How does an antibody grip a surface that mixes aromatic rings, exposed backbone and charged side chains? Rings favor close packing, while polar groups need partners to replace the water they lose. This site on the SRCR domain of mouse transmembrane protease serine 2 poses both problems across its strands, helices and loops.

The target sequence: LYGQSFILQVYSSQRKAWYPVCQDDWSESYGRAACKDMGYKNNFYSSQGIPDQSGATSFMKLNVSSGNVDLYKKLYHSDSCSSRMVVSLRCIE

The starting antibody Fv: VH: QVQLVQSGAEVKKPGSSVKVSCKASGYSFKYSSISWVRQAPGQGLEWIGGIIIYFDETNYNAKFQGRVTITVDKSTTTAYMELSSLRSEDTAVYFCARGFIFSRPYALDVWGQGTTVTVSS VL: DIQMTQSPSSLSASVGDRVTITCKASQSVNKYLAWYQQKPGKAPKFLIYAASNRASGVPDRFSGSGSGTDFTLTISSLQPEDFATYFCQQHYNLPLTFGQGTKLEIK

This is the structural model for those sequences.
């Protein structure tokens, strides 16, 4: 059965802080990777953008030009999120 | 299954050191963190420190300043906590607990069984 | 350091009762508040994170609420296996800090 949905936050070692992931350029393959990396065997149910209600000024954003297969290495810190939507995940137990 | 398995109980003399191991299995170790939390007899929980494995980044509670070292061996997916200059008030159960670099900042979702460390003469 | 204060320190209740445990932070922790259940001689068990999100396998009778500095854990219909000590933990800033615990005993 499905777990609860949760806002994806990723640690930035440079900033020593956690940031929500901006929905811009997000795809379901990234959601599958994140759930897999957290140890879920059937790892992915869905991802979706949800409005950022926190008034956050910083995000992790995807660099779609990166050829890297590691999701974390595609993410970079940014002060903007054009969609103003953040990624929410649901992983399968 | 996801689990953290810790080394066995230790009896130590004041002034010595203890090193507790925490073997992780059943998940992707590199995107996780390991925190160490202790509980003295009849007391609450106290965070000692932790390591964010992907970055080899350790953080320590200032209370343990200079006395604690947290390390990992990525090849064996094992974390270690070493506490030196032991005193009787360090007598406690020491737990390791998992977090991730994704999602829940420092929420500790899986815990080891605990390692009892007794400091006495 | 963010101080976490739980109340009550202990609580007696009967099977079937609704119980509420509170946790207060010395400064805002946003929603980053977790709850754990601990039985004697055992490791804490993860119940709730981000104030209200139940961990996998946690029964519906456990719910959490709050934000900022004031948080609650509610057990809607107490079961025999729920008698334990409950801890809150802020997961907002380092050092991570826990409430002192609330011992829930059978009446």
């Amino acid at each position: 059965l499905y777990g609860q949905s949760f806002i994806l936050q990723v640690y930035s070692s440079q900033r020593k802080a956690w940031y929500p992931v901006c929905q811009d350029d997000w795809s379901e393959s990234y959601g599958r990777a994140a759930c897999k990396d957290m140890g879920y065997k059937n790892n992915f149910y869905s991802s979706q953008g949800i409005p950022d209600q926190s008034g956050a000024t910083s995000f992790m954003k995807l660099n779609v030009s990166s050829g890297n297969v590691d999701l974390y290495k595609k993410l970079y810190h940014s002060d903007s999120c054009s969609s103003r939507m953040v990624v929410s995940l649901r992983c399968i137990e | 299954q996801v689990q953290l398995v810790q080394s066995g109980a230790e009896v130590k003399k004041p002034g010595s050191s203890v090193k507790v191991s925490c073997k992780a299995s059943g998940y992707s170790f590199k995107y996780s963190s390991i925190s160490w939390v202790r509980q003295a007899p009849g007391q609450g929980l106290e965070w000692i420190g932790g390591i964010i494995i992907y970055f080899d980044e350790t953080n320590y509670n200032a209370k343990f300043q200079g006395r604690v070292t947290i390390t990992v061996d990525k090849s064996t997916t094992t974390a270690y906590m070493e506490l030196s200059s032991l005193r009787s008030e360090d007598t406690a159960v020491y737990f390791c607990a998992r977090g991730f670099i994704f999602s829940r900042p420092y929420a500790l979702d899986v815990w080891g069984q605990g390692t009892t460390v007794t400091v006495s003469s | 350091d963010i101080q976490m204060t739980q109340s009550p320190s202990s609580l007696s209740a009967s099977v079937g009762d609704r119980v509420t445990i509170t946790c207060k932070a010395s400064q805002s922790v946003n929603k980053y508040l977790a709850w754990y259940q601990q039985k004697p001689g055992k490791a804490p068990k993860f119940l709730i994170y981000a104030a209200s999100n139940r961990a996998s396998g946690v029964p519906d009778r456990f719910s959490g609420s709050g934000s900022g500095t004031d948080f609650t854990l509610t057990i809607s219909s107490l079961q025999p296996e729920d008698f334990a000590t409950y801890f809150c933990q802020q997961h907002y800033n380092l050092p991570l800090t826990f409430g002192q615990g609330t011992k829930l005993e059978i009446k």

All structures and outcomes here come from computational prediction, not from experiment. Residues are numbered sequentially along each chain, and each variant is built on the current lead, initially the starting design.

The first variant pairs heavy-chain R98W with light-chain Y49F. Arg98 only grazes target Met38, while Tyr49, in the framework, rests against target Phe6. The predicted consequence is preserved binding, and neither replacement is kept. Trp98 finds no stable partner and Phe49 still meets Phe6, suggesting that the tyrosine hydroxyl is dispensable in this design.

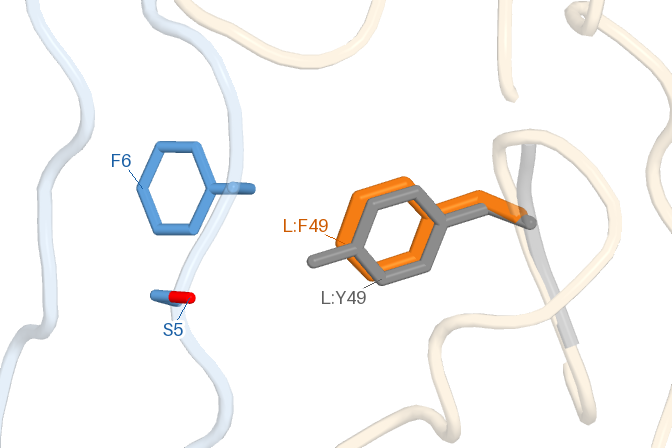
Light-chain Y49F beside target Ser5 and Phe6, with the old side chain gray, the new one orange and target residues blue. Only one of the repeated predictions is pictured each time, with dashes for its possible hydrogen bonds; the discussion ignores those that don't recur across predictions.

Heavy-chain S28K changes a CDR-H1 serine that lies against target Asp37. This variant is expected to engage the target about as tightly as the current lead, which stays. Lys28 adds a salt bridge to Asp37, but an exposed ion pair may barely repay the cost of shedding water and fixing a flexible side chain.

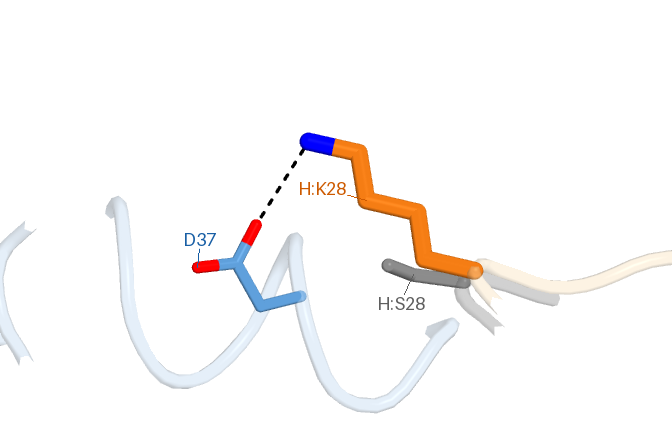
Heavy-chain S28K with target Asp37.

Heavy-chain I52D puts an acid in CDR-H2, where isoleucine packs against target Tyr11. The computed call is strongly unfavorable, and the replacement is dropped. The variant cannot be placed reliably on the target, so its contacts are unknown. Aspartate probably gives up nonpolar packing and leaves a poorly solvated charge beside the ring.

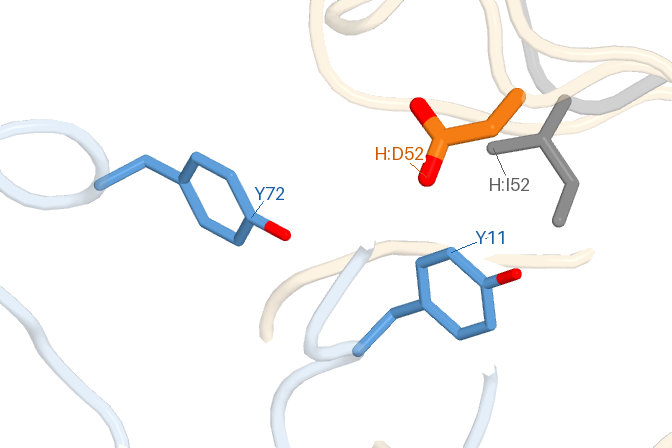
Heavy-chain I52D with target Tyr11 and Tyr72.

Next come heavy-chain R98K and light-chain S56K. Arg98 skims target Met38, and Ser56 in CDR-L2 hydrogen-bonds to target Glu93. The modelled consequence is essentially unchanged binding, so the lead stands. Lys98 makes no lasting contact, while Lys56 forms a salt bridge with Glu93, perhaps worth little more than the hydrogen bond it replaces.

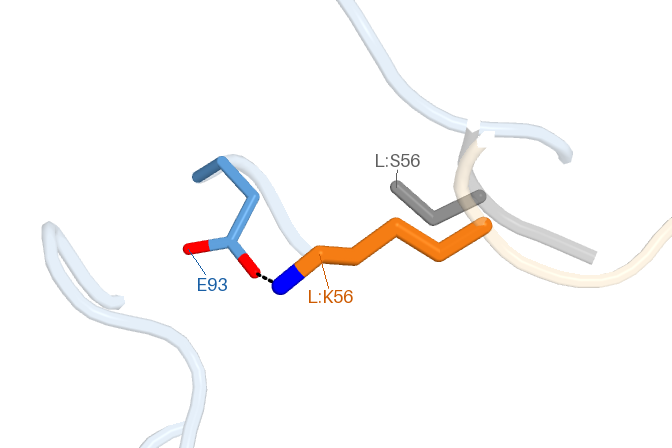
Light-chain S56K with target Glu93.

Heavy-chain I101Y enlarges a CDR-H3 residue that touches target Tyr11 and Tyr72 and pairs its backbone with that of Tyr11. The variant is predicted to bind about as tightly as the current lead and is not adopted. Tyr101 still meets Tyr72, but its backbone now bonds to target Trp18. The loop seems to accommodate the ring by trading contacts.

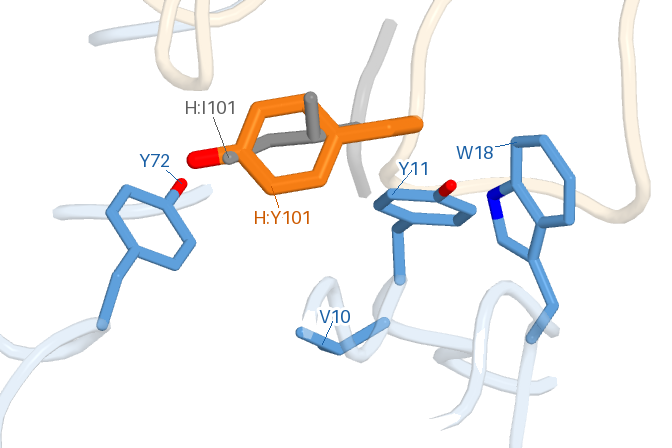
Heavy-chain I101Y among target Val10, Tyr11, Trp18 and Tyr72.

Heavy-chain S103T and Y106L alter CDR-H3 together. Ser103 touches target Phe6 and shares a backbone hydrogen bond with target Gln9, while Tyr106 leans on target Trp18. The predicted call is favorable, and this variant becomes the current lead. Thr103 keeps the Gln9 bond and adds one from its backbone to Trp18, which Leu106 still touches. Farther away, heavy-chain Ser28 gains hydrogen bonds to target Asp37. The loop may seat the whole antibody differently, though neither replacement can be credited alone.

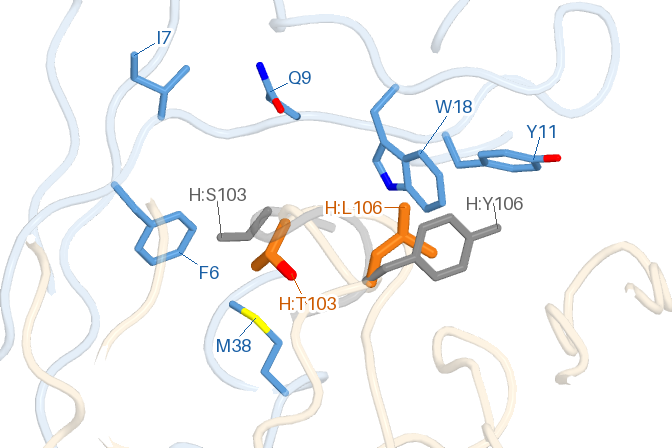
Heavy-chain S103T and Y106L with target residues including Phe6, Gln9 and Trp18.

Heavy-chain I52V trims one carbon from the side chain resting on target Tyr11. The predicted consequence is weakened binding, so isoleucine stays. Valine still reaches Tyr11, but hydrogen bonds from heavy-chain Ser28 and Arg98 to target Asp37 and Met38 disappear. Taken with the aspartate result, this suggests that position 52 needs sufficient bulk as well as nonpolar character.

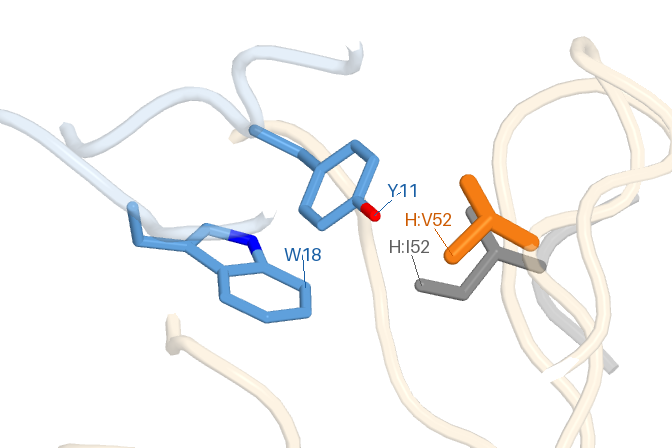
Heavy-chain I52V with target Tyr11 and Trp18.

Another variant combines heavy-chain Y31R and T103V. Tyr31 lies against target Asp37, Asp70 and Tyr72 and hydrogen-bonds to Asp70, while the Thr103 backbone bonds to target Gln9 and Trp18. This binder is expected to hold the target less tightly than the current lead and is set aside. Arg31 forms salt bridges with both aspartates but leaves Tyr72, and Val103 exchanges the backbone bonds for packing on target Phe6 and Met38. Losing the ring or shifting the loop could each be responsible.

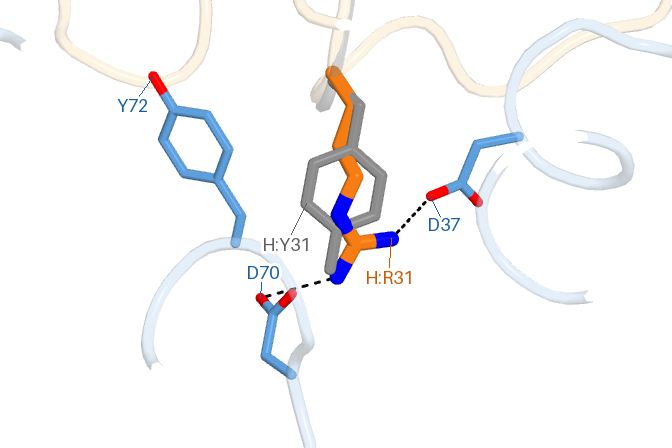
Heavy-chain Y31R with target Asp37, Asp70 and Tyr72.

Heavy-chain R98Y replaces an arginine that, in the current lead, hydrogen-bonds to the backbone of target Met38. The computed call is unfavorable, and arginine remains. Tyr98 has no steady partner, and heavy-chain Ser28 loses its hold on target Asp37. Earlier replacements here may have been tolerated because Arg98 had not yet formed its bond.

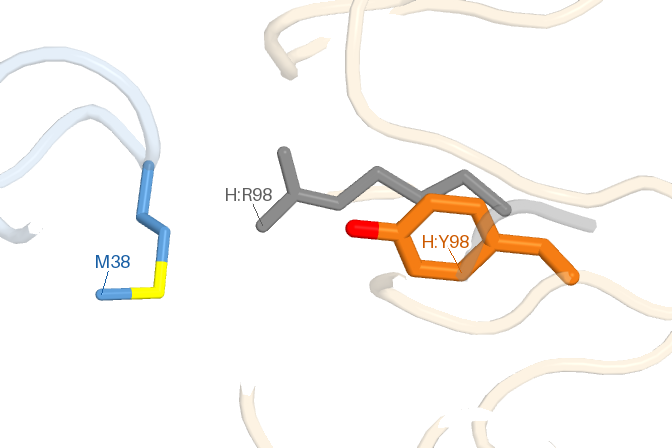
Heavy-chain R98Y with target Met38.

Light-chain P95S changes a CDR-L3 proline that has no consistent contact with the target. The modelled consequence is strengthened binding, and the replacement joins the lead. Ser95 has no such contact either, and heavy-chain Thr103 loses its bond to target Trp18. The contacts do not explain this gain.

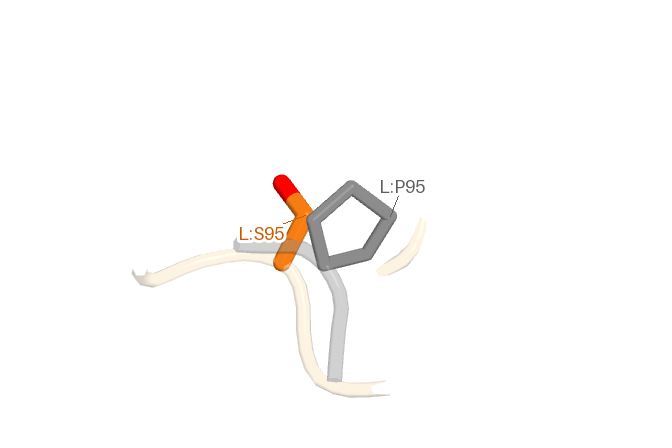
Light-chain P95S, with no target residue near enough to draw.

Heavy-chain K30L and R98I remove two positive charges. Lys30 only brushes target Asp70, while Arg98 bonds to the backbone of target Met38. The variant is predicted to bind less tightly than the current lead and is discarded. Neither new side chain settles on the target, and heavy-chain Tyr54 loses a hydrogen bond to Asp70. This fits a role for Arg98, although K30L may contribute.

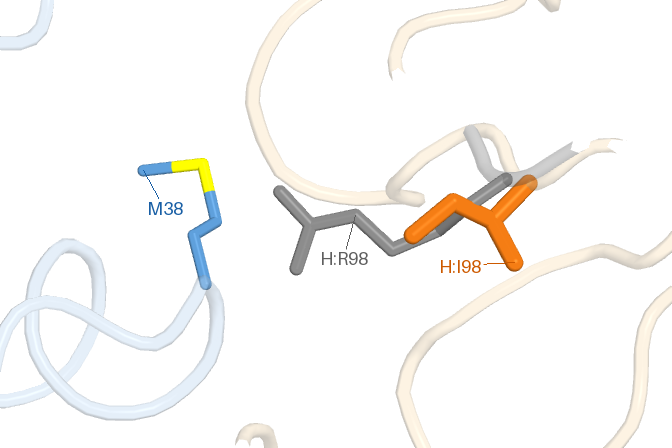
Heavy-chain R98I with target Met38.

Heavy-chain S28D arrives with light-chain S56K. Ser28 holds target Asp37 through packing and hydrogen bonds, while Ser56 now just grazes target Tyr2. The predicted call is unfavorable, and neither is kept. Lys56 again pairs with target Glu93, but Asp28 nearly loses touch with Asp37. Repulsion between the acids is the likelier cause, since S56K was tolerated in an earlier pairing.

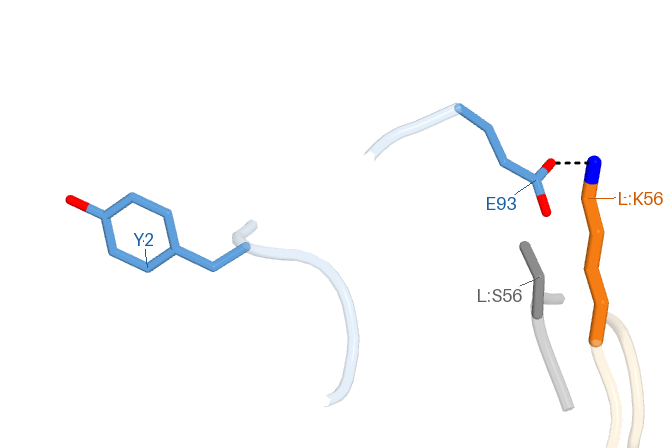
Light-chain S56K with target Tyr2 and Glu93.

Heavy-chain G26R adds a long side chain where CDR-H1 glances off target Gly39. The computed consequence is weakened binding, so glycine stays. Arg26 finds no stable partner and the other contacts persist, leaving the loss unexplained. The loop might need glycine's backbone freedom.

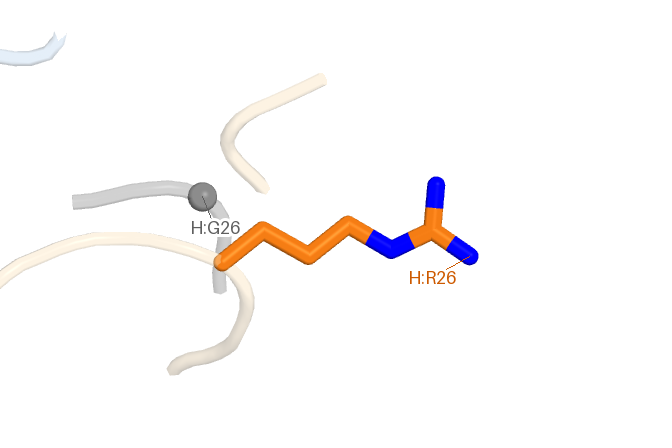
Heavy-chain G26R, with no target residue within drawing range.

Heavy-chain P105E replaces a CDR-H3 proline that sits against target Trp18. This binder is expected to engage the target more tightly than the current lead, and takes its place. Glu105 packs against target Phe6 and Ile7 and hydrogen-bonds to the Ile7 backbone, while heavy-chain Leu106 also reaches Phe6. Releasing proline's constraint and adding a hydrogen-bond acceptor plausibly improves the fit along this strand.

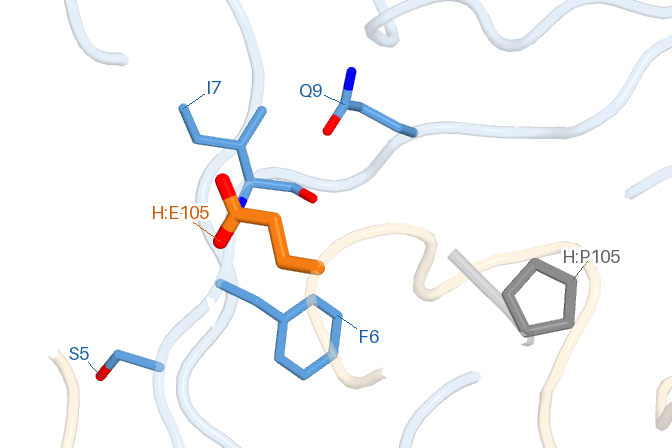
Heavy-chain P105E with target Ser5, Phe6, Ile7 and Gln9, the old binder overlaid on the new pose.

Heavy-chain S28A removes the hydroxyl from the serine bonded to target Asp37. The modelled call is neutral, and serine is retained. Alanine loses one hydrogen bond but keeps the backbone pairing and the packing, so the hydroxyl appears to add little.

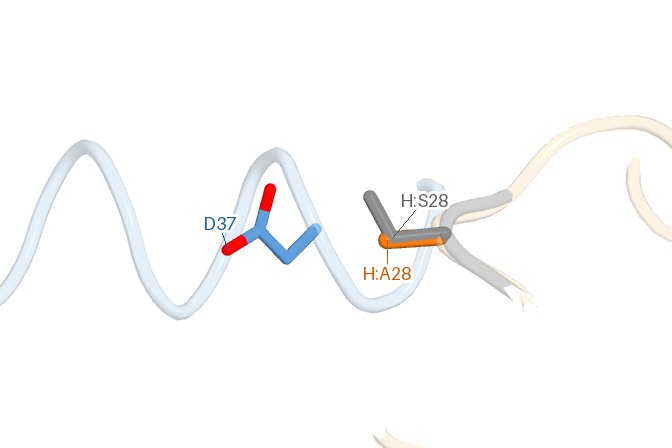
Heavy-chain S28A with target Asp37.

Heavy-chain S28G and E105S shrink two residues, the serine on target Asp37 and the glutamate on target Phe6 and Ile7. The predicted consequence is greatly weakened binding, and both are rejected. Gly28 keeps only its backbone bond, while Ser105 loses Ile7 and scarcely reaches Phe6. Losing the glutamate's contacts probably matters, but glycine's lost packing and added flexibility may too.

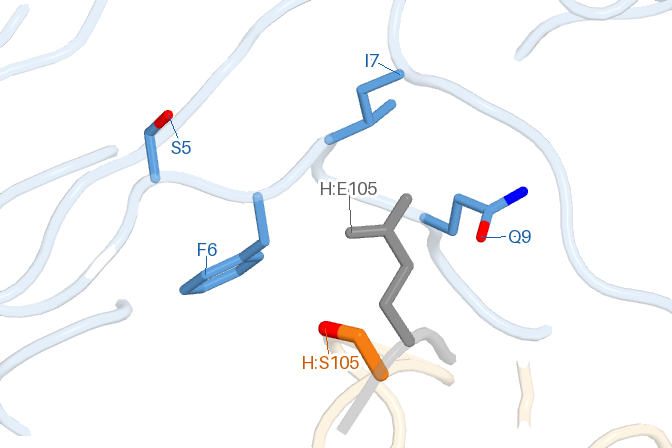
Heavy-chain E105S with target Ser5, Phe6, Ile7 and Gln9.

The best design overall carries heavy-chain S103T, P105E and Y106L with light-chain P95S. It is predicted to bind far better than the start, through a confidently modelled interface.

Its sequence: VH: QVQLVQSGAEVKKPGSSVKVSCKASGYSFKYSSISWVRQAPGQGLEWIGGIIIYFDETNYNAKFQGRVTITVDKSTTTAYMELSSLRSEDTAVYFCARGFIFTRELALDVWGQGTTVTVSS VL: DIQMTQSPSSLSASVGDRVTITCKASQSVNKYLAWYQQKPGKAPKFLIYAASNRASGVPDRFSGSGSGTDFTLTISSLQPEDFATYFCQQHYNLSLTFGQGTKLEIK

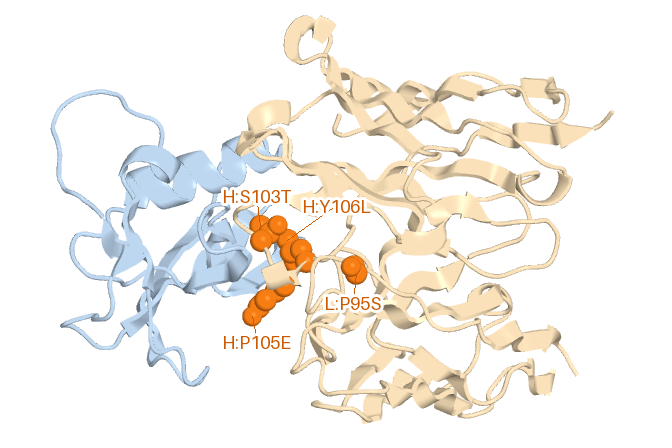
The whole final complex, with the target pale blue, the binder pale orange and side chains that differ from the start as orange spheres.

The predictions favor a binder that lays heavy-chain CDR-H3 along the target strand from Phe6 to Tyr11. The backbones of heavy-chain Ile101 and Phe102 pair with target Tyr11 and Gln9, and glutamate at 105 bonds to the backbone of target Ile7. Threonine at 103 and leucine at 106 are supported as a pair. In CDR-H2, Ile52 supplies nonpolar bulk against target Tyr11, alongside the untested heavy-chain Tyr54, Phe55 and Glu57.

Around target Asp37, Met38 and Asp70, the favored heavy chain keeps Tyr31, has Arg98 as a hydrogen-bond donor, and uses serine or alanine at 28 for packing and backbone pairing. Heavy-chain Gly26 and light-chain Ser95 are also preferred, despite little or no direct contact.

On the heavy chain, the predictions argue against a smaller or acidic residue at 52, and against replacing Arg98 once its bond has formed. Paired replacements also caution against an acid at 28 or a short side chain at 105. No variant that adds a salt bridge improves predicted binding, so close packing and hydrogen bonds to the target's backbone look like the better investment.